Biochemist: The target is the sulfur carrier protein TusA from Gammaproteobacteria: MSIEVDHILDAKGLFCPEPVMLLHNVVRDMATGEVVQVLATDPSTQRDIPKFCQFLGHELLQQDAADGNYRYWLRKRDAQ

The starting nanobody, numbered sequentially like the target, is: QVQLQESGGGLVQPGSSLRLSCAASGFNFDLRRMHWVRQAPGKGPEWVSSIFSDGNTTNYATSVKGRFSISRDNPSKTLYLQMNSLRPEDSAVYYCARITTYHTPTGRRTEDYRGQGTQVTVSS

Backbone model:
């Protein structure tokens, strides 16, 4: 069953660092507890987005990949 | 097919209470932040309240804080709004809503799913 989301970030066709830069801007403006789905095609996002979540304390709920398309679902958490 | 069905409105006197319900289907209600929005005749829509998927984090517009209480029951896919101490200015059609914001490198837009609404009228 798919995760429903409050935000969708379309970062397809973009390359490092743009997907993570855009994600940072989106998450900054999200409310705590909201979920964003990130759509990407740059394979570097497979390292970069989990590290973004780990470093900033956000929850990576799920990720998948198919045919050069990557999807990430993350929930904004408060920094502690 | 996303469906939202509001109910529980009515004609009441000032100071009365009403409880609105919203039945949801066709999407994963358990994972979505849900909202109440109202629209009075001749005015634009006004956001009223929201509740996160866990049922614990809530937000309210200043005009209703302390009088209205939002809740949800995830097993029954139902959203509620308890409205107490109703005033004539609370008269409006009330909608439950699922709101998604789309972000691109060049901008953002929102996609707003809501039901047909339920009328609340507060008059002496």
């Amino acid at each position: 069953m798919s995760i429903e989301v409050d935000h969708i970030l379309d970062a397809k066709g973009l390359f490092c660092p743009e997907p993570v830069m855009l994600l940072h801007n989106v998450v900054r403006d999200m409310a705590t507890g909201e979920v964003v789905q990130v759509l990407a095609t740059d394979p570097s996002t497979q390292r970069d987005i989990p590290k973004f979540c780990q470093f900033l304390g956000h929850e990576l709920l799920q990720q998948d990949a198919a045919d050069g398309n990557y999807r990430y679902w993350l929930r904004k958490r408060d920094a502690q | 097919q996303v469906q939202l069905q509001e109910s529980g409105g009515g004609l009441v006197q000032p100071g009365s209470s009403l409880r609105l319900s919203c039945a949801a289907s066709g999407f994963n209600f358990d994972l979505r932040r849900m909202h109440w929005v109202r629209q009075a005749p001749g005015k634009g829509p006004e956001w009223v309240s929201s509740i996160f998927s866990d049922g614990n984090t809530t937000n309210y517009a200043t005009s209703v804080k302390g009088r209205f209480s939002i809740s949800r029951d995830n097993p029954s896919k139902t959203l509620y709004l308890q409205m107490n101490s109703l005033r004539p200015e609370d008269s409006a059609v009330y909608y439950c809503a699922r709101i998604t914001t789309y972000h691109t490198p060049t901008g953002r837009r929102t996609e707003d799913y809501r039901g047909q609404g339920t009328q609340v009228t507060v008059s002496s």

Structural biologist: Every structure and binding outcome we discuss is a computed prediction, not a measurement.

Biochemist: What happens with R to H at position 32 and T to A at position 104 of the binder?

Structural biologist: Binder R32 forms a salt bridge with target E4 and hydrogen-bonds to V5's backbone, while T104 grazes target D10. The design scores far below the start, our baseline. No reliable complex emerges, perhaps because mostly neutral histidine cannot replace arginine's charge.

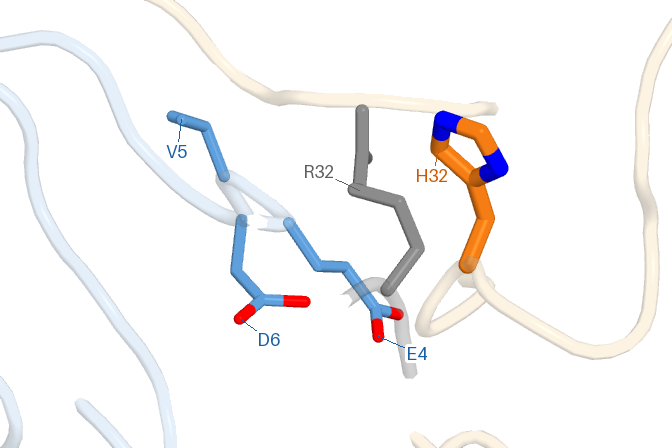
R to H at position 32 beside target E4, V5 and D6, with the old side chain gray, the new orange and the target blue. Each close-up shows one of several predicted models, with close polar atoms joined by dashes; the discussion ignores those that don't recur across predictions.

Biochemist: And T to I at position 100 with Y to I at position 102?

Structural biologist: Both original residues rest against target I8. This design is predicted to bind more tightly and becomes the baseline. Both isoleucines keep that contact, and I100 adds target V5 and H7, probably burying more nonpolar surface. Binder R98 replaces R32 in bonding to target V5's backbone.

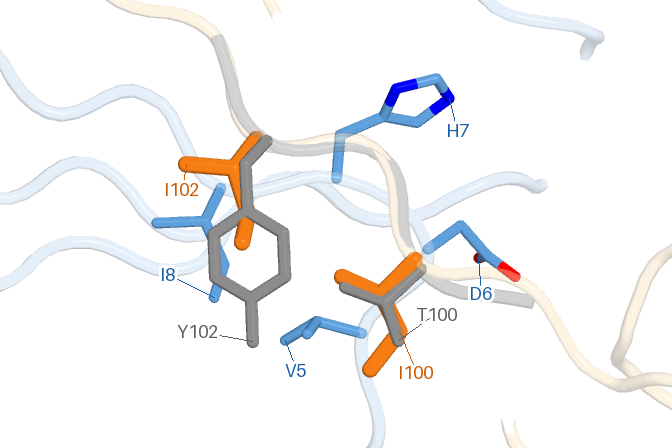
Isoleucines at positions 100 and 102 beside target V5, H7 and I8.

Biochemist: What about N to G at position 28 and R to T at position 33?

Structural biologist: N28's backbone bonds to target E4, and R33 pairs with target E34. These mutations are expected to hurt. Glycine keeps the backbone bond, but T33 only brushes target D6 and E34, suggesting the lost salt bridge matters.

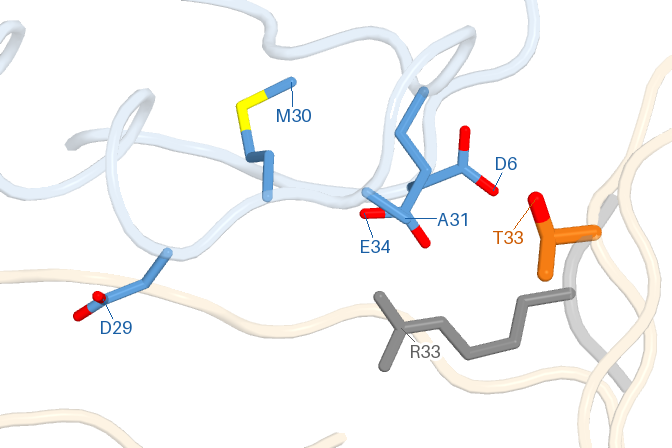
R to T at position 33 near target D6 and E34.

Biochemist: Take F to L at position 52, I to P at 100, H to A at 103 and T to V at 104.

Structural biologist: F52 touches target A31, I100 covers target V5, H7 and I8, and T104 grazes target D10. H103 contacts target H7, L9 and V26 and pairs backbones with I8 and D10. The design scores far below the baseline, without a dependable placement. Proline may distort the pairing strand while alanine removes packing.

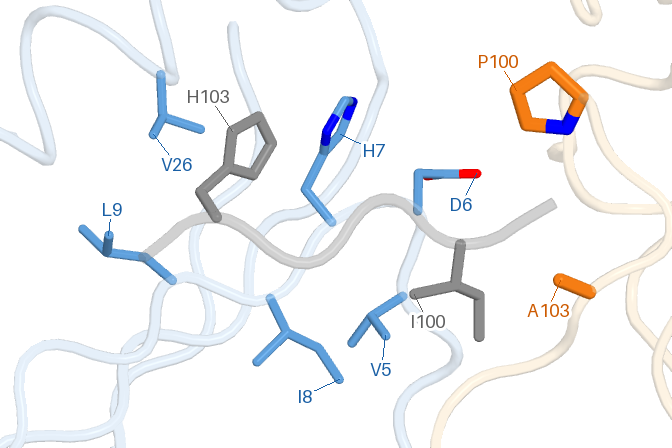
Binder A103 and P100, overlaid on the baseline pose, near target H7, I8 and V26.

Biochemist: And R to N at position 32, F to I at 52, R to M at 98 and H to Y at 103?

Structural biologist: In this baseline, R32 bridges to target E4 and D6, and the others meet target A31, V5 and the H7, L9, V26 patch, respectively. Predicted binding is much weaker. The complex is uncertain, plausibly because two arginines vanish beside an acidic stretch.

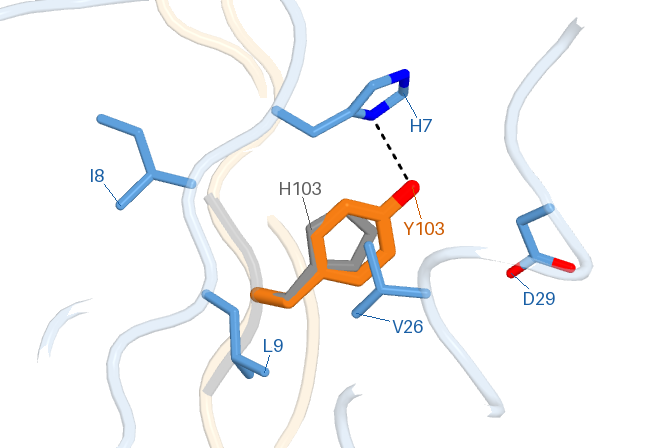
H to Y at position 103 near target H7, V26 and D29.

Biochemist: How about R to K at position 32, F to D at 52, P to A at 105 and T to E at 110?

Structural biologist: R32 and F52 hold those same partners, P105 lies against target L14 and L22, and T110 has no stable contact. This is expected to be a weaker binder. K32 still touches target E4 but lacks the salt bridges, D52 loses target A31, and A105 hardly reaches the leucines. Any of these could contribute.

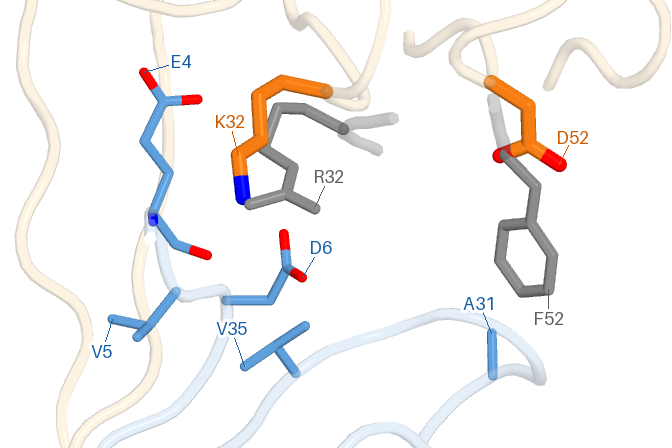
Binder K32 and D52 near target E4, D6 and A31.

Biochemist: What of N to R at position 28, R to L at 32, F to R at 52 and H to F at 103?

Structural biologist: N28 and R32 engage target E4, F52 meets target A31, and H103 hydrogen-bonds to target H7. The design scores far below the baseline and finds no convincing fit. Leucine and phenylalanine cannot make the old polar side-chain contacts, which may explain it.

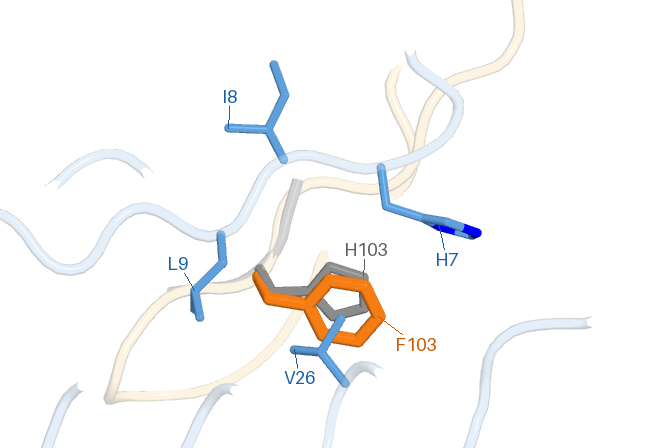
H to F at position 103 near target H7, L9 and V26.

Biochemist: And R to S at position 32 with H to Q at position 103?

Structural biologist: R32 holds target E4 and D6, and H103 sits against target H7, L9 and V26. The pair is expected to hurt badly. No trustworthy complex appears, possibly because charge and ring packing go together.

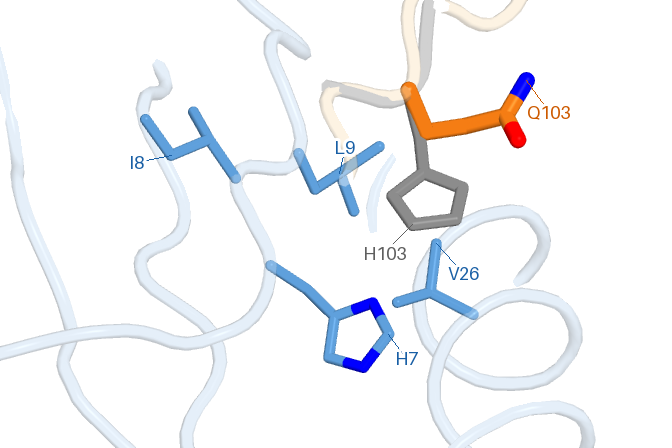
H to Q at position 103 near target H7, L9 and V26.

Biochemist: What about I to L at position 100 and I to M at position 102?

Structural biologist: Both isoleucines touch target I8, with I100 also on target V5 and H7. The design is predicted to bind more weakly. Packing persists, L100 adds target D6, and the bond to target V5 passes from binder R98 to R32. The contacts offer no clear explanation, though isoleucine's beta branching may favor an extended backbone.

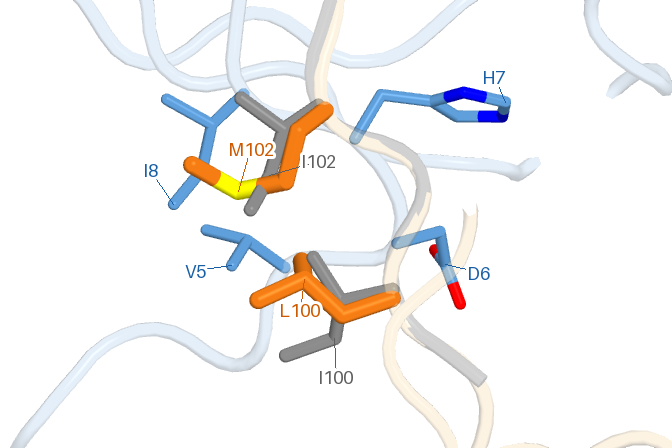
Binder L100 and M102 along target V5 through I8.

Biochemist: And N to S at position 28 with S to A at position 53?

Structural biologist: N28 bonds to target E4 through its backbone, and S53 has no lasting partner. This design scores far above the baseline and replaces it. S28 adds a side-chain hydrogen bond to target E4, a plausible contributor, although A53, still without contact, could help shape its loop.

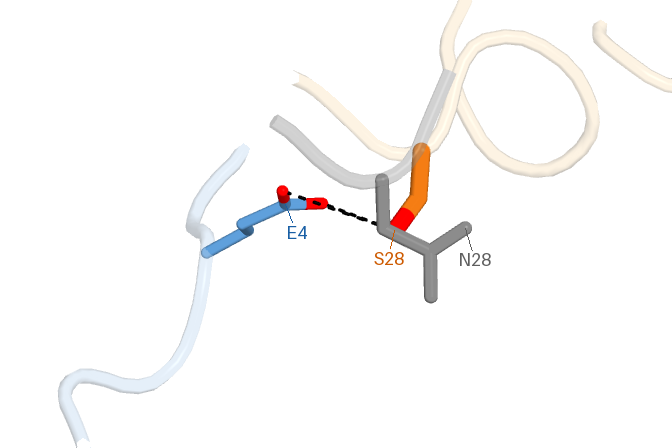
N to S at position 28 beside target E4.

Biochemist: Consider R to K at position 32, F to D at 52, H to Y at 103 and D to V at 112.

Structural biologist: The first three meet target E4 and D6, A31, and the patch around H7, respectively, while D112 has no stable contact. Predicted binding is much weaker. Y103 preserves histidine's contacts, so suspicion falls more on K32 losing the salt bridge to target E4 and D52 losing its packing.

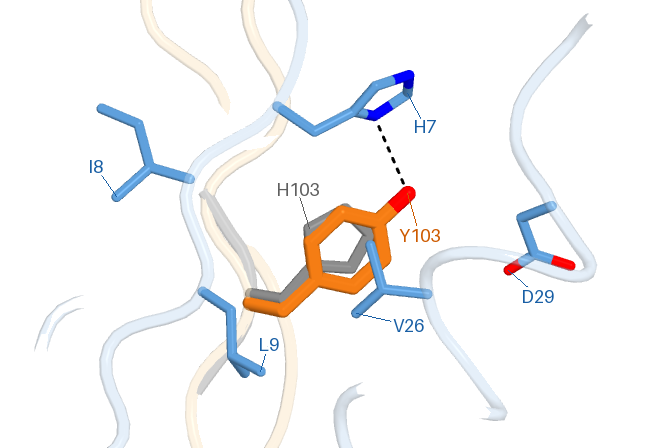
H to Y at position 103 near target H7, L9 and D29.

Biochemist: And F to Y at position 52, H to Y at 103, P to A at 105 and D to T at 112?

Structural biologist: F52, H103 and D112 start as just described, and P105 touches target L14 and L22. This is expected to be a stronger binder, and all four mutations join the baseline. Y52 keeps target A31, A105 keeps only target L14, and Y103 adds packing and a hydrogen bond with target D29. That reach may help, but tyrosine's share isn't isolated.

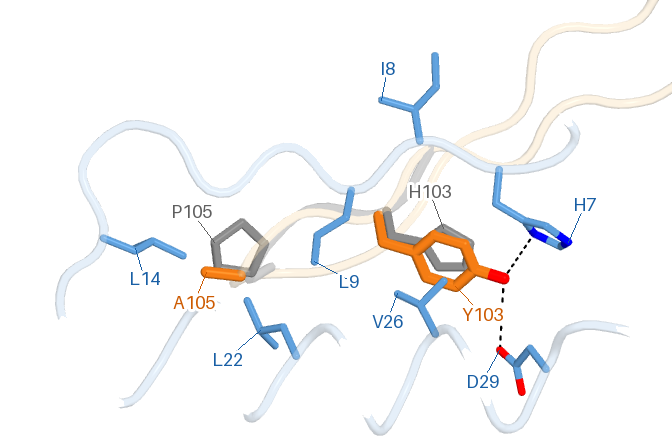
Binder Y103 and A105 near target H7, L14, L22 and D29.

Biochemist: What about D to S at position 30 and N to Y at position 56?

Structural biologist: Neither residue consistently touches the target. The design scores about level with the baseline, which stays. The replacements find no partners either, probably explaining the indifference.

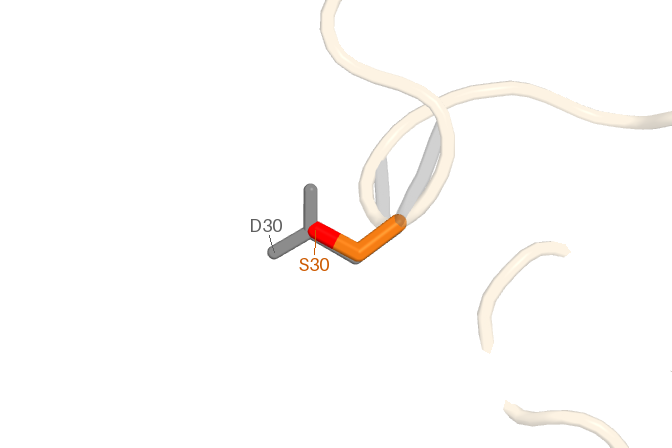
D to S at position 30, with no target residue close enough to show.

Biochemist: Take T to F at position 101, I to W at 102, Y to T at 103 and A to I at 105.

Structural biologist: T101 pairs backbones with target D6 and I8, and the others touch target I8, the patch including H7 and D29, and L14, respectively. Predicted binding is about unchanged, so the baseline stands. Backbone pairing survives. T103 loses target H7 and D29, perhaps offset by F101 reaching target H7 and W102 reaching target D10.

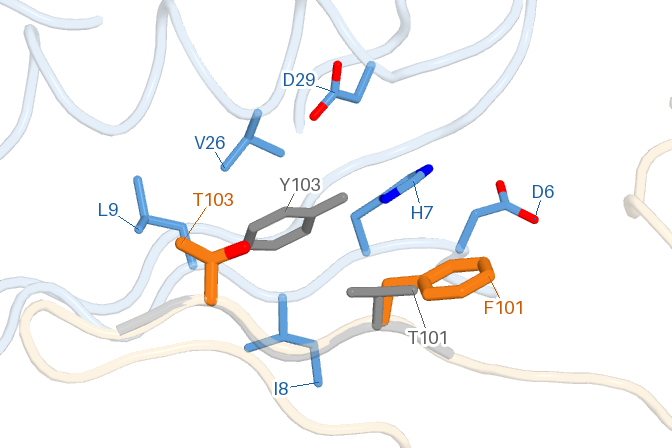
Binder T103 and F101 near target H7, V26 and D29.

Biochemist: And S to T at position 28, Y to E at 52, T to P at 101 and T to E at 110?

Structural biologist: S28 bonds to target E4, Y52 touches target A31, T101 pairs with target D6 and I8, and T110 is free. The design scores far below the baseline. T28 keeps its bonds, but proline, lacking an amide hydrogen, loses the bond to target D6, and E52 approaches like-charged target E34. Both probably cost something.

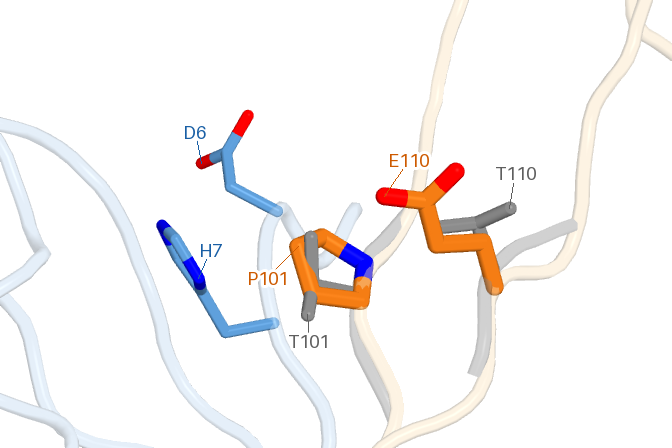
Binder P101 and E110 with target D6 and H7.

Biochemist: How about S to T at position 28, Y to D at 52, T to P at 101 and T to R at 106?

Structural biologist: The first three start with those same contacts, and T106 has none. These mutations are expected to hurt. P101 again loses the bond to target D6, while D52 and R106 find no partner. The drop is smaller, possibly because D52 avoids crowding target E34.

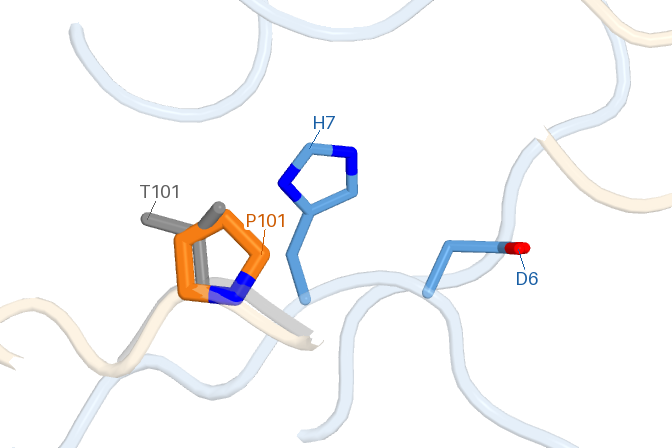
T to P at position 101 beside target D6 and H7.

Biochemist: What of R to E at position 33 and R to G at position 98?

Structural biologist: R33 bridges to target E34 and bonds to D29's backbone, while R98 bonds to target V5's backbone. This is expected to be a far weaker binder. Its placement is unreliable, plausibly because two positive charges disappear and an acid faces an acidic surface.

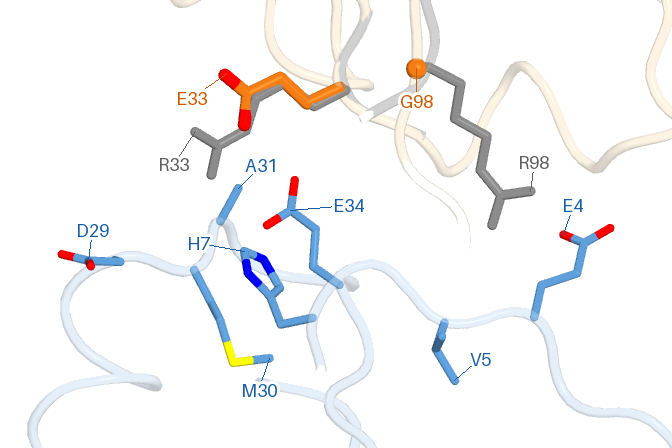
Binder E33 and G98, overlaid on the baseline pose, near target V5, D29 and E34.

Biochemist: And R to N at position 32, R to Y at 33, A to S at 105 and R to I at 108?

Structural biologist: The arginines form salt bridges with target E4 and D6, E34, and D29, respectively, and A105 touches target L14. The design scores far below the baseline. No credible complex emerges, most likely because so much charge pairing is gone.

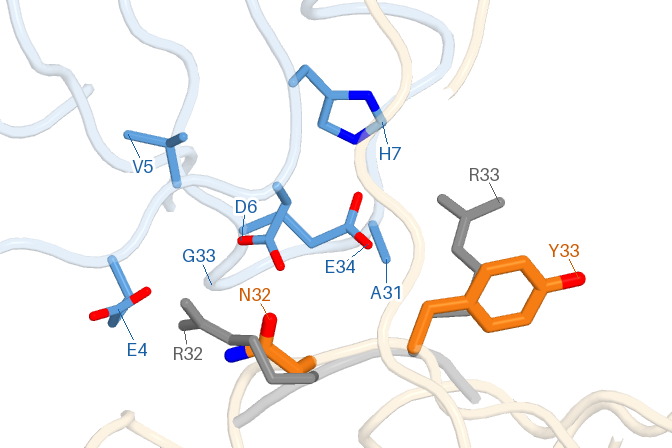
Binder Y33 and N32 near target E4, D6 and E34.

Biochemist: Which design comes out best?

Structural biologist: The one carrying S28, Y52, A53, I100, I102, Y103, A105 and T112, predicted to bind far more tightly than the start: QVQLQESGGGLVQPGSSLRLSCAASGFSFDLRRMHWVRQAPGKGPEWVSSIYADGNTTNYATSVKGRFSISRDNPSKTLYLQMNSLRPEDSAVYYCARIITIYTATGRRTETYRGQGTQVTVSS

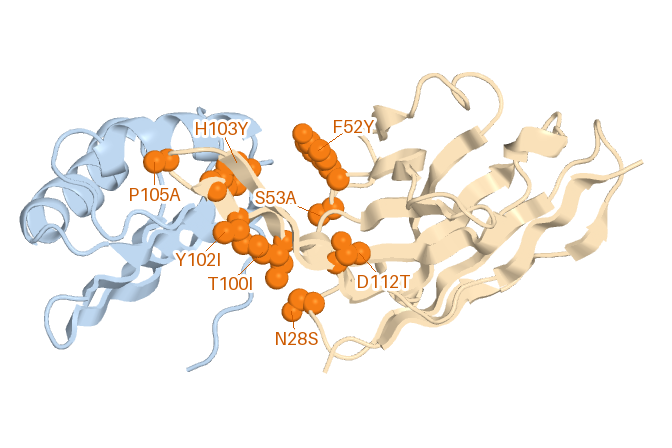
The final complex, target pale blue and binder pale orange, with mutated side chains as orange spheres.

Biochemist: So what does this target want from a binder?

Structural biologist: The predictions favor an extended CDR3 loop whose positions 101 and 103 pair backbones with target D6, I8 and D10, with hydrophobic residues such as isoleucine at 100 and 102. Tyrosine suits 103, reaching target H7 and D29, though threonine is tolerated alongside bulkier neighbors.

They also favor arginines at binder positions 32, 33 and 108 facing the target's acids, another at 98 by target V5's backbone, a small hydrogen-bond donor at 28, and an aromatic ring at 52 against target A31. They disfavor replacing binder R32, even with lysine, losing R33, an acid at 52, and proline at 100 or 101. Because mutations always come in groups here, each single-position preference remains an inference.